# Reading an antibody interface with a YlmC/YmxH family sporulation protein

Our target is a bacterial sporulation protein of the YlmC/YmxH family, and our binder is an antibody Fv. Nothing here is measured experimentally: structures and binding effects alike are computational predictions.

Target sequence: MGCSINELKSKEVINVSDGKRLGFVKDIEVDTDDARLLAITVPGEGGIFARGRDIKIPWACIEHIGDDLIIVNMKNLTPRN

Starting design: VH: QVQLQQSGPELVKPGASVKMSCKASGYDFTYSFMGWVKQRTGQGLEWIGEILAYNGFTYYNEKFKDKATLTADKSSNTAYMQLSSLTSEDSAVYFCARIVVGQGHRTFYWGQGTTVTVSS VL: DIELTQSPASLSASVGETVTITCRASGNIYGLLAWYQQKQGKSPQLLVYKASNLADGVPSRFSGSGSGTQYSLKINSLQPEDFGSYYCQHSLGANDYTFGGGTKLEIK

Modelled complex:
């Protein structure tokens, strides 16, 4: 089952290792040799209010692409207290 | 087709607790947020909080964090809200809502509501 | 925190009239505004999302508009079934869900 880039960019990214909402997909990275998705880019916690550099999430960290959400697991994205 | 079926009305005493349910079907319950909203008679809508059923992550409106507890059961596609230490101010209709997400916008698809009446 | 102020709080109109309800945000919400209709004794139903997009099944006599801090819902050729309350709603960032105070529409 395929997903258009526009559909993918409509989804909110949730990091389940720390519970943070990382915003909506902003950009993707593709291997042009075999048309393989390498990563997605998100603004990070705060959504459109996020400050600092975008966060690049490797494909391997994506656990599920649902109707509304993309579930990722990125250890050490934000240290837990 | 998305359906949200909430549990029936509750008549409870002050100081008690009540737990209501919202059974979901027709969409990706485990990987979607379920929200909860309060509406007192003749009054507006108040956001309570939301839960991601996948791992139980919750986000609460600060006003309700000591009043409401959200849980979910993935195997039965059911979300729960418990209200504690009930007072007359807690008498209201409580809606569950599937939070529909797209392009930076979050909107609600609502259940039918559960009426809670706190009466001495 | 963003607050939403709806006006008017209530309004009466006759069938066939055109009415406009407004929602003012205390800061820029970037068009991320939804409108809901709630008939008495029922749950709210989505009418408009992202300021101007009609939800599936909503009659074309409903339209939304606005940007920045000013938004409106227009109902052309008012019908008897349009009686009820209308709420605007926004969500920005994490855990930032806000509803307007509502507008009660009464049919004369």
């Amino acid at each position: 089952m395929g997903c258009s880039i526009n559909e993918l960019k409509s989804k909110e990214v949730i990091n389940v290792s720390d519970g943070k909402r990382l915003g909506f997909v902003k950009d993707i990275e593709v291997d042009t040799d075999d048309a393989r998705l390498l990563a997605i880019t998100v603004p990070g916690e705060g959504g459109i209010f996020a400050r600092g550099r975008d966060i690049k999430i490797p494909w391997a960290c994506i656990e599920h692409i649902g109707d509304d959400l993309i579930i990722v697991n990125m250890k050490n994205l934000t240290p837990r207290n | 087709q998305v359906q949200l079926q909430q549990s029936g009305p509750e008549l409870v005493k002050p100081g008690a607790s009540v737990k209501m349910s919202c059974k979901a079907s027709g969409y990706d319950f485990t990987y979607s947020f379920m929200g909860w909203v309060k509406q007192r008679t003749g009054q507006g809508l108040e956001w309570i909080g939301e839960i991601l059923a996948y791992n139980g992550f919750t986000y609460y409106n600060e006003k309700f964090k000591d009043k409401a507890t959200l849980t979910a059961d993935k195997s039965s596609n059911t979300a729960y809200m418990q209200l504690s230490s009930l007072t007359s101010e807690d008498s209201a209709v409580y809606f569950c809502a599937r939070i529909v997400v797209g392009q930076g916008h979050r909107t609600f698809y609502w259940g039918q509501g559960t009426t809670v009446t706190v009466s001495s | 925190d963003i607050e939403l102020t709806q006006s008017p709080a209530s309004l009466s109109a006759s069938v066939g009239e055109t009415v406009t309800i407004t929602c003012r945000a205390s800061g820029n919400i970037y068009g991320l505004l939804a409108w809901y209709q709630q008939k008495q004794g029922k749950s709210p139903q989505l009418l408009v999302y992202k300021a101007s997009n009609l939800a599936d099944g909503v009659p074309s006599r409903f339209s939304g508009s606005g940007s920045g801090t000013q938004y409106s819902l227009k109902i052309n050729s008012l019908q008897p079934e349009d009686f009820g309350s209308y709420y605007c709603q926004h969500s920005l960032g994490a855990n930032d869900y806000t509803f307007g105070g509502g507008t009660k529409l009464e049919i004369k």

Residues are numbered sequentially along each chain, not by an antibody numbering scheme. Binder residues are labelled heavy or light.

The heavy chain makes most of the starting contacts. In CDR-H1, heavy Tyr31 rests on target His64 and Ile71, and heavy Phe33 on target Ile14, Arg21 and Leu69. CDR-H2 covers target Val16, Asp18 and Gly19. Salt bridges join heavy Glu50 to target Arg21, heavy Arg98 to target Asp68, and heavy Arg106 to target Glu12. The light chain reaches target Arg21 and the loop bearing Ile48 and Phe49.

Each mutant is built on the working design, the best so far, and compared with it.

## 1. Heavy 33 and light 92

Against the starting design, heavy phenylalanine 33 to valine with light leucine 92 to isoleucine likely ties on binding. Valine only grazes target Ile14, Arg21 and Leu69, which the ring covered. Light Ile92 keeps target Phe49 and adds Ile48, so a loss and a gain may cancel. The working design stays.

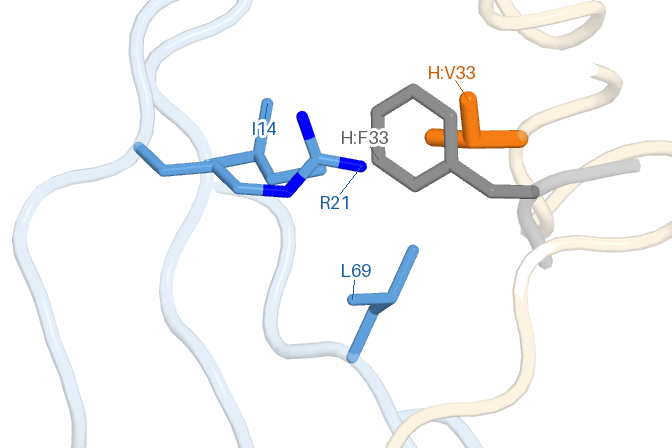
Heavy phenylalanine 33 to valine beside target Ile14, Arg21 and Leu69, with the old side chain gray, the new one orange and target residues blue. Only one of the repeated predictions is pictured each time, with dashes for its possible hydrogen bonds; the text counts only contacts that most of the models share.

## 2. Heavy 31 and 57

If the binder takes on heavy tyrosine 31 to lysine and heavy phenylalanine 57 to tyrosine, its engagement will likely be severely impaired. The original rings lie against target His64 and Ile71, and Val16, Asp18 and Gly19, respectively. The mutant cannot be placed reliably, so contacts offer no explanation. We discard it.

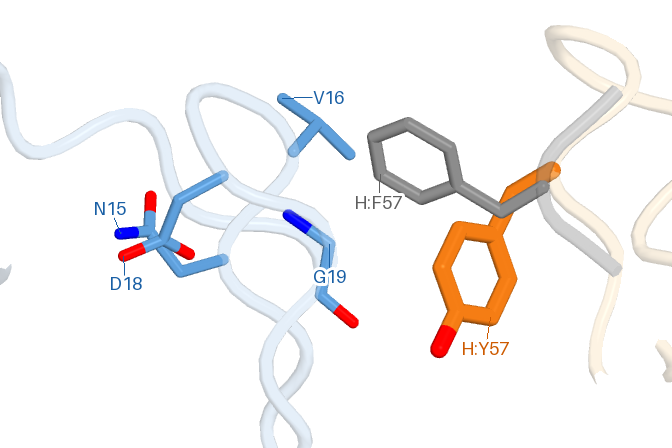
Heavy phenylalanine 57 to tyrosine, laid onto the earlier pose, near target Val16, Asp18 and Gly19.

## 3. Heavy 100 and 103

With heavy valine 100 to glutamate and heavy glutamine 103 to aspartate in place, predicted binding stays about level. Heavy 100 only skims target Asp68 either way. Heavy 103 trades packing against target Ser10 for a hydrogen bond between backbones, which needs no particular side chain. Both positions seem tolerant, but neither substitution is kept.

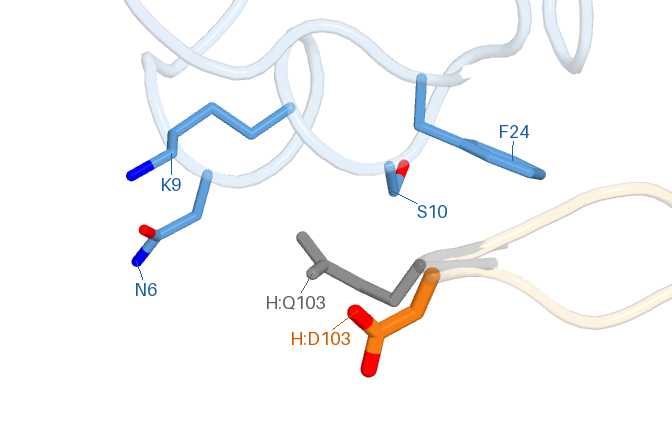
Heavy glutamine 103 to aspartate near target Lys9, Ser10 and Phe24.

## 4. Heavy 33 and 100

As I read the prediction, heavy phenylalanine 33 to leucine with heavy valine 100 to alanine is a large gain for binding. Leucine keeps target Ile14 and Leu69 but releases Arg21, while heavy 100 remains marginal. Elsewhere, heavy Leu52, Asn55 and Arg106 pick up target Ile71, Val16 and Phe24, respectively, though heavy Tyr31 leaves Ile71.

Leucine may fit this hydrophobic patch well enough to let neighbouring loops settle, but we cannot separate its effect from alanine's. Both substitutions enter the working design.

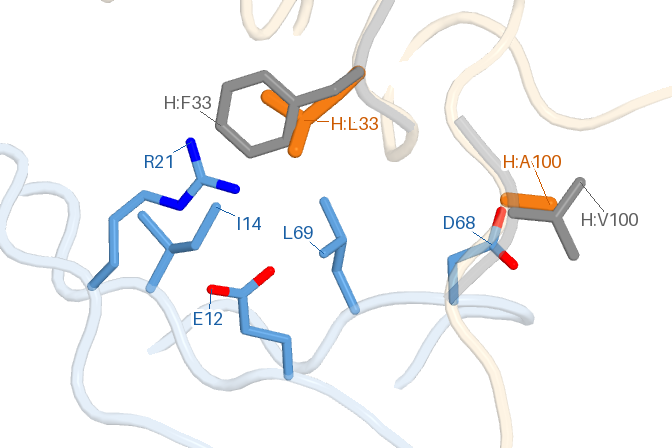
Heavy phenylalanine 33 to leucine and valine 100 to alanine, with target Ile14, Arg21, Asp68 and Leu69.

## 5. Heavy 101 and 104, light 92

Against the working design, heavy valine 101 to isoleucine, heavy glycine 104 to arginine and light leucine 92 to tyrosine together likely win on binding. Heavy Ile101 retains target Phe24 and Asp68, and light Tyr92 retains target Phe49.

The clearest change is at heavy 104. Glycine hardly reaches the target, whereas arginine lies along target Phe24 and hydrogen-bonds to the backbone of Lys9 and Val25. Its long stem and donor-rich tip plausibly suit this site, although the gain belongs to the trio. We carry all three forward.

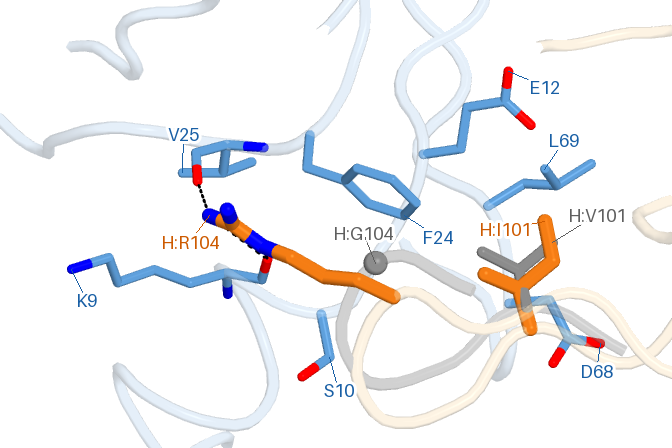
Heavy valine 101 to isoleucine and glycine 104 to arginine, with target Lys9, Phe24, Val25 and Asp68.

## 6. Heavy 59 and 99

If we introduce heavy tyrosine 59 to threonine and heavy isoleucine 99 to histidine, engagement will likely be much weaker. Tyrosine hydrogen-bonds to the backbone of target Gly19 and lies against Gly19 and Arg21. Threonine, probably too short, makes no lasting contact, and heavy 99 stays peripheral. We keep neither.

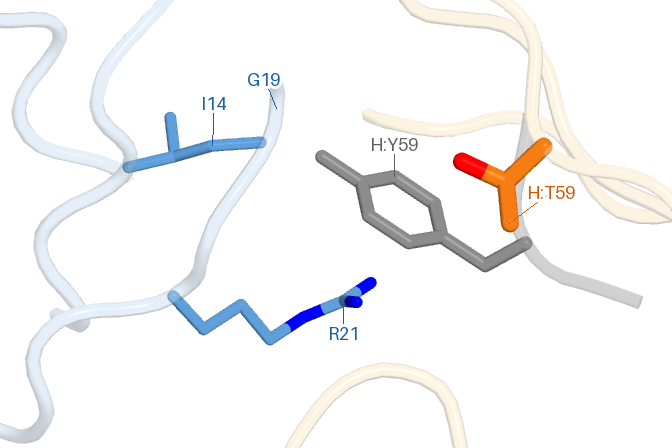
Heavy tyrosine 59 to threonine near target Ile14, Gly19 and Arg21.

## 7. Heavy 32 and 101

With heavy serine 32 to glycine and heavy isoleucine 101 to tryptophan, predicted binding falls. Tryptophan adds contact with target Glu12, but the backbone hydrogen bond to target Asp68 disappears. The bulky ring may displace the loop, or glycine, at a position with little contact, may loosen CDR-H1. Both are dropped.

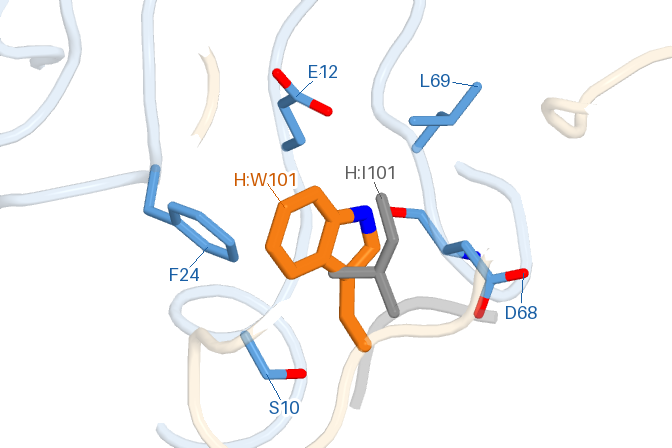
Heavy isoleucine 101 to tryptophan near target Glu12, Phe24 and Asp68.

## 8. Heavy 54 and 104

By my reading, heavy tyrosine 54 to methionine with heavy arginine 104 to phenylalanine is a predicted loss for binding. Methionine still covers target Val16 and Ile71 but loses the hydrogen bond to Glu63. Phenylalanine still meets target Phe24 but cannot bond to the backbone of Lys9 and Val25. Packing alone seems insufficient at one or both positions, so we move on without them.

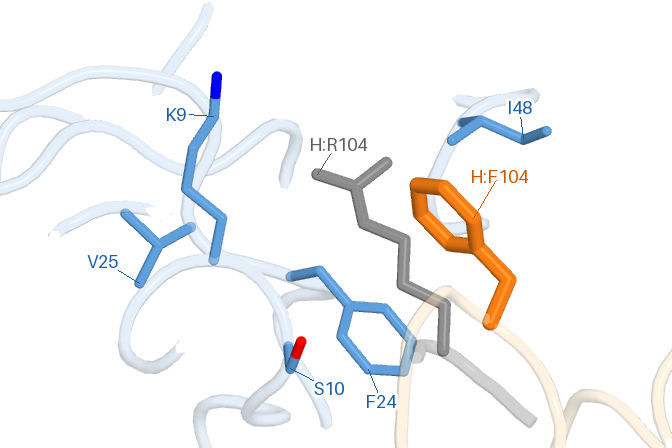
Heavy arginine 104 to phenylalanine near target Lys9, Phe24 and Val25.

## 9. Heavy 31 and 106

Compared with the working design, heavy tyrosine 31 to glutamine with heavy arginine 106 to lysine likely loses on binding. Glutamine keeps target His64. Lysine preserves the salt bridge to target Glu12 but gives up Phe24, and heavy Arg104 loses its bond to target Val25. Arginine's flat tip may supply packing that charge alone cannot. Neither substitution stays.

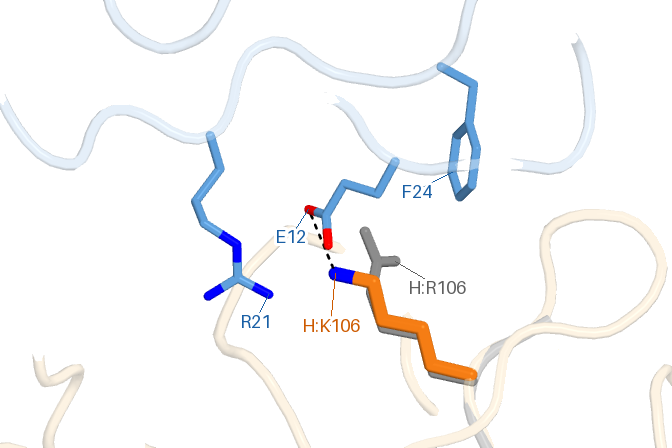
Heavy arginine 106 to lysine near target Glu12, Arg21 and Phe24.

## 10. Light 32 and 95

If the binder takes on light leucine 32 to tyrosine and light asparagine 95 to leucine, its engagement will likely be enhanced. Neither original residue holds a steady contact with the target. Nor does the new tyrosine, and the new leucine merely brushes target Arg21. The contacts do not explain this gain. Both substitutions join the working design.

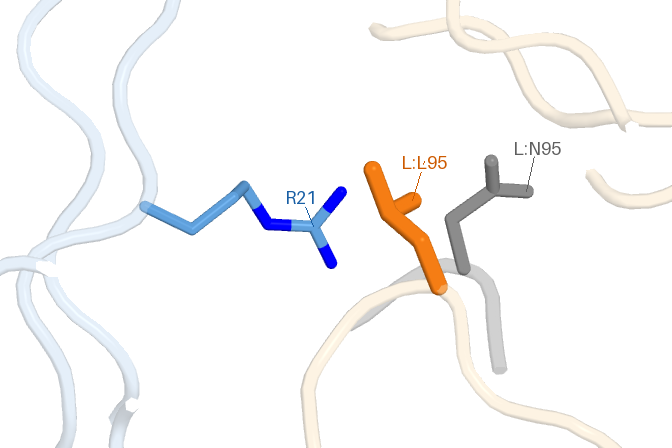
Light asparagine 95 to leucine near target Arg21.

## 11. Heavy 59 and 106, light 30

With heavy tyrosine 59 to glutamine, heavy arginine 106 to glycine and light tyrosine 30 to valine, predicted binding falls sharply. Glutamine keeps the hydrogen bond to target Gly19 but not the ring's packing against Gly19 and Arg21. Glycine forfeits both the salt bridge to target Glu12 and the contact with Phe24. Light Val30 newly reaches target Ile48, apparently too little to compensate. We discard all three.

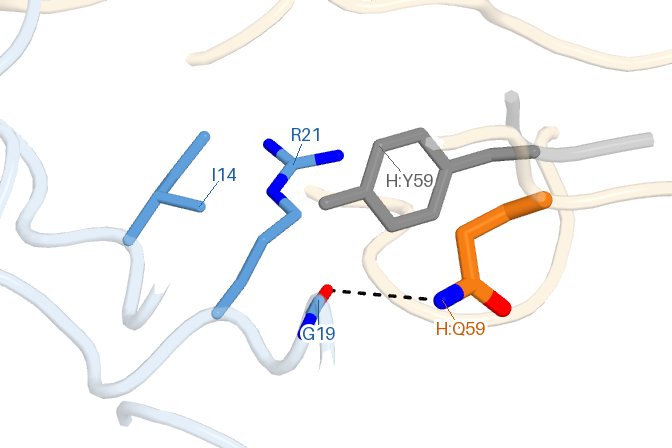
Heavy tyrosine 59 to glutamine near target Ile14, Gly19 and Arg21.

## 12. Heavy 33 and light 32

As I see it, heavy leucine 33 to valine with light tyrosine 32 to asparagine is a large predicted loss. Valine no longer covers target Ile14 and Leu69, and heavy Tyr59 loses its packing against target Gly19 and Arg21. Light 32 remains out of steady contact.

Valine looks too short, and its tie in mutant 1 was against phenylalanine rather than leucine. An indirect effect of light 32 is also possible. The working design stands.

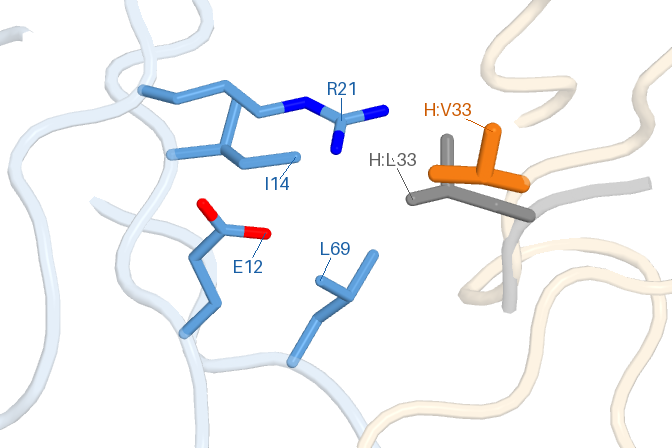
Heavy leucine 33 to valine near target Ile14, Arg21 and Leu69.

## 13. Heavy 33 and 55

Against the working design, heavy leucine 33 to phenylalanine with heavy asparagine 55 to tyrosine likely loses on binding. Phenylalanine regains target Arg21. Heavy Tyr55 keeps target Val16, adds Ile71 and takes over the hydrogen bond to Glu63, while heavy Tyr54 loses Val16 and Glu63. The new rings seem to compete with their neighbours for the same surface. Neither is retained.

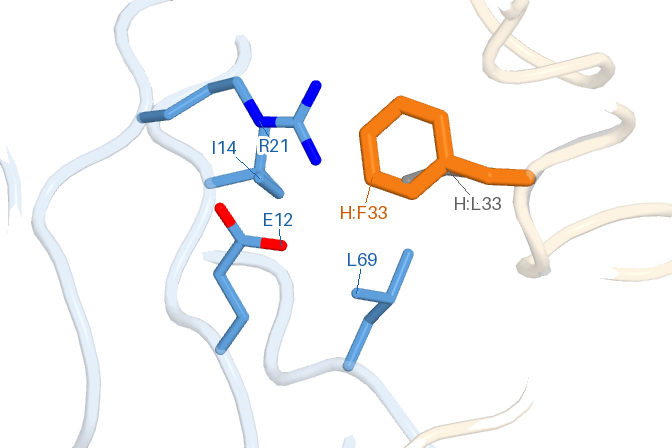
Heavy leucine 33 to phenylalanine near target Ile14, Arg21 and Leu69.

## 14. Heavy 99 and 104

If we make heavy isoleucine 99 to valine and heavy arginine 104 to glycine, engagement will likely be impaired. Heavy 99 only skims target Asp68 before and after. Glycine loses the bonds to the backbone of target Lys9 and Val25, along with most contact with Phe24. With mutants 5 and 8, this suggests that arginine matters here, though it is never changed alone. We keep the working design.

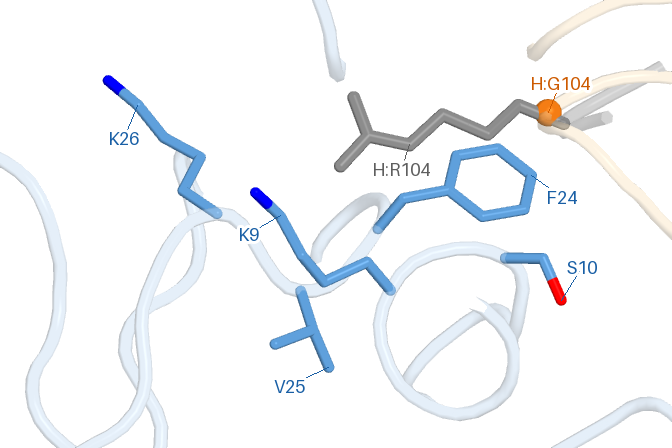
Heavy arginine 104 to glycine near target Lys9, Phe24 and Val25.

## 15. Heavy 32, 52 and 54

With heavy serine 32 to glycine, heavy leucine 52 to tyrosine and heavy tyrosine 54 to threonine, predicted binding drops steeply. Heavy Leu52 and Tyr54 normally share target Ile71, and Tyr54 also engages target Val16 and Glu63. No dependable placement emerges for the mutant, so disruption of that patch is only a guess. We discard it.

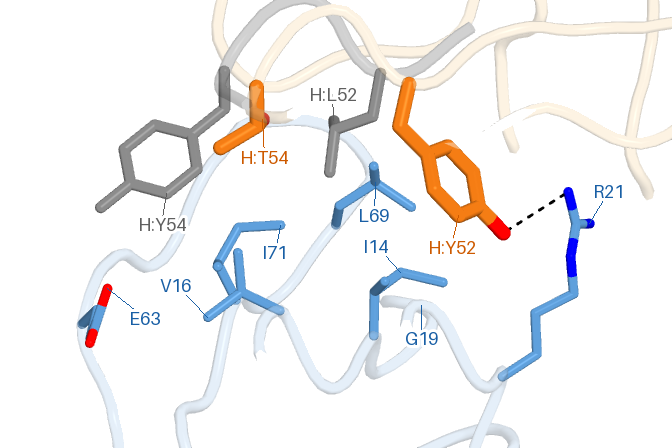
Heavy leucine 52 to tyrosine and tyrosine 54 to threonine, with target Val16, Glu63 and Ile71.

## 16. Heavy 101, light 93 and 95

To my eye, heavy isoleucine 101 to lysine, light glycine 93 to tryptophan and light leucine 95 to tryptophan amount to a predicted loss. Lysine keeps isoleucine's contacts and forms a salt bridge with target Glu12, but sits near the like charge of target Arg21. The tryptophans spread over the target from Gly46 to Phe49, while heavy Arg104 loses target Lys9 and Phe24. The new contacts apparently cost more than they return, and none of these substitutions is kept.

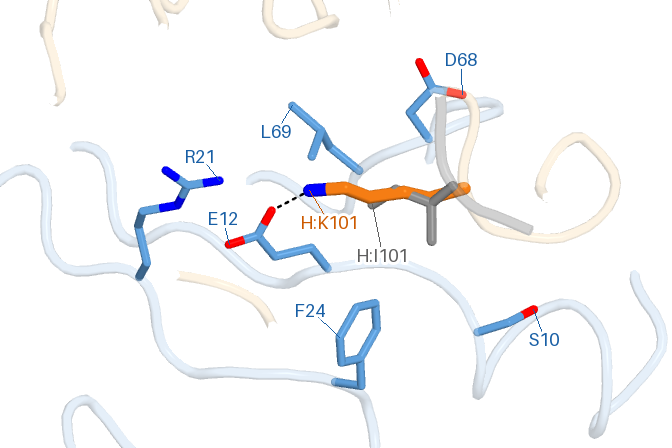
Heavy isoleucine 101 to lysine near target Glu12, Arg21, Phe24 and Asp68.

## 17. Heavy 33 and 52

Against the working design, heavy leucine 33 to tyrosine with heavy leucine 52 to methionine likely loses heavily. Tyrosine still meets target Ile14 and Leu69, and methionine still meets target Ile71. However, heavy Tyr54, Asn55 and Tyr59 lose packing against target Ile71, Val16 and Gly19, respectively. Larger or longer side chains may push CDR-H2 out of position. We keep neither.

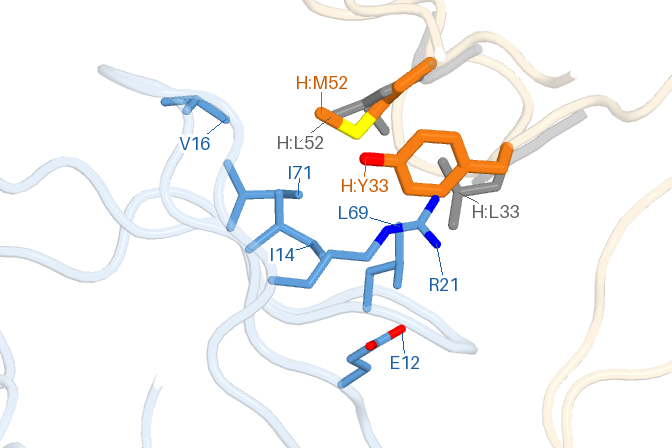
Heavy leucine 33 to tyrosine and leucine 52 to methionine, with target Ile14, Leu69 and Ile71.

## What this target wants from a binder

The best design overall is mutant 10. It carries heavy Leu33, Ala100, Ile101 and Arg104 with light Tyr32, Tyr92 and Leu95. Its interface is confidently modelled, and it is predicted to bind far better than the start.

Final design: VH: QVQLQQSGPELVKPGASVKMSCKASGYDFTYSLMGWVKQRTGQGLEWIGEILAYNGFTYYNEKFKDKATLTADKSSNTAYMQLSSLTSEDSAVYFCARIAIGQRHRTFYWGQGTTVTVSS VL: DIELTQSPASLSASVGETVTITCRASGNIYGYLAWYQQKQGKSPQLLVYKASNLADGVPSRFSGSGSGTQYSLKINSLQPEDFGSYYCQHSYGALDYTFGGGTKLEIK

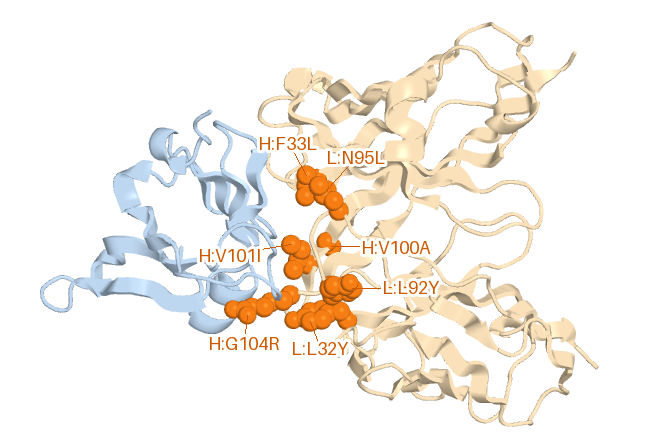
The whole final complex, with the target pale blue, the binder pale orange and side chains that differ from the start as orange spheres.

Every mutant combines substitutions, so preferences at single positions are inferences. Over target Ile14 and Leu69, the predictions favor a medium-sized aliphatic residue, leucine, at heavy 33, with heavy Leu52 on nearby target Ile71. They also favor side chains that both pack and make polar contacts: heavy Tyr54 at target Val16 and Glu63, heavy Tyr59 at target Gly19 and Arg21, and heavy Arg104 and Arg106 around target Phe24.

Heavy Ile101 and light Tyr92 supply further packing against target Phe24 and Phe49, respectively. The salt bridges from heavy Glu50 and Arg98 persist but are never tested, and the gain from light Tyr32 and Leu95 remains unexplained.

The predictions argue against valine or a ring at heavy 33, tryptophan or lysine at heavy 101, and giving up the rings at heavy 31, 54 and 59 or the arginines at heavy 104 and 106. Above all, they disfavor added bulk that gains contacts by displacing those its neighbours already make.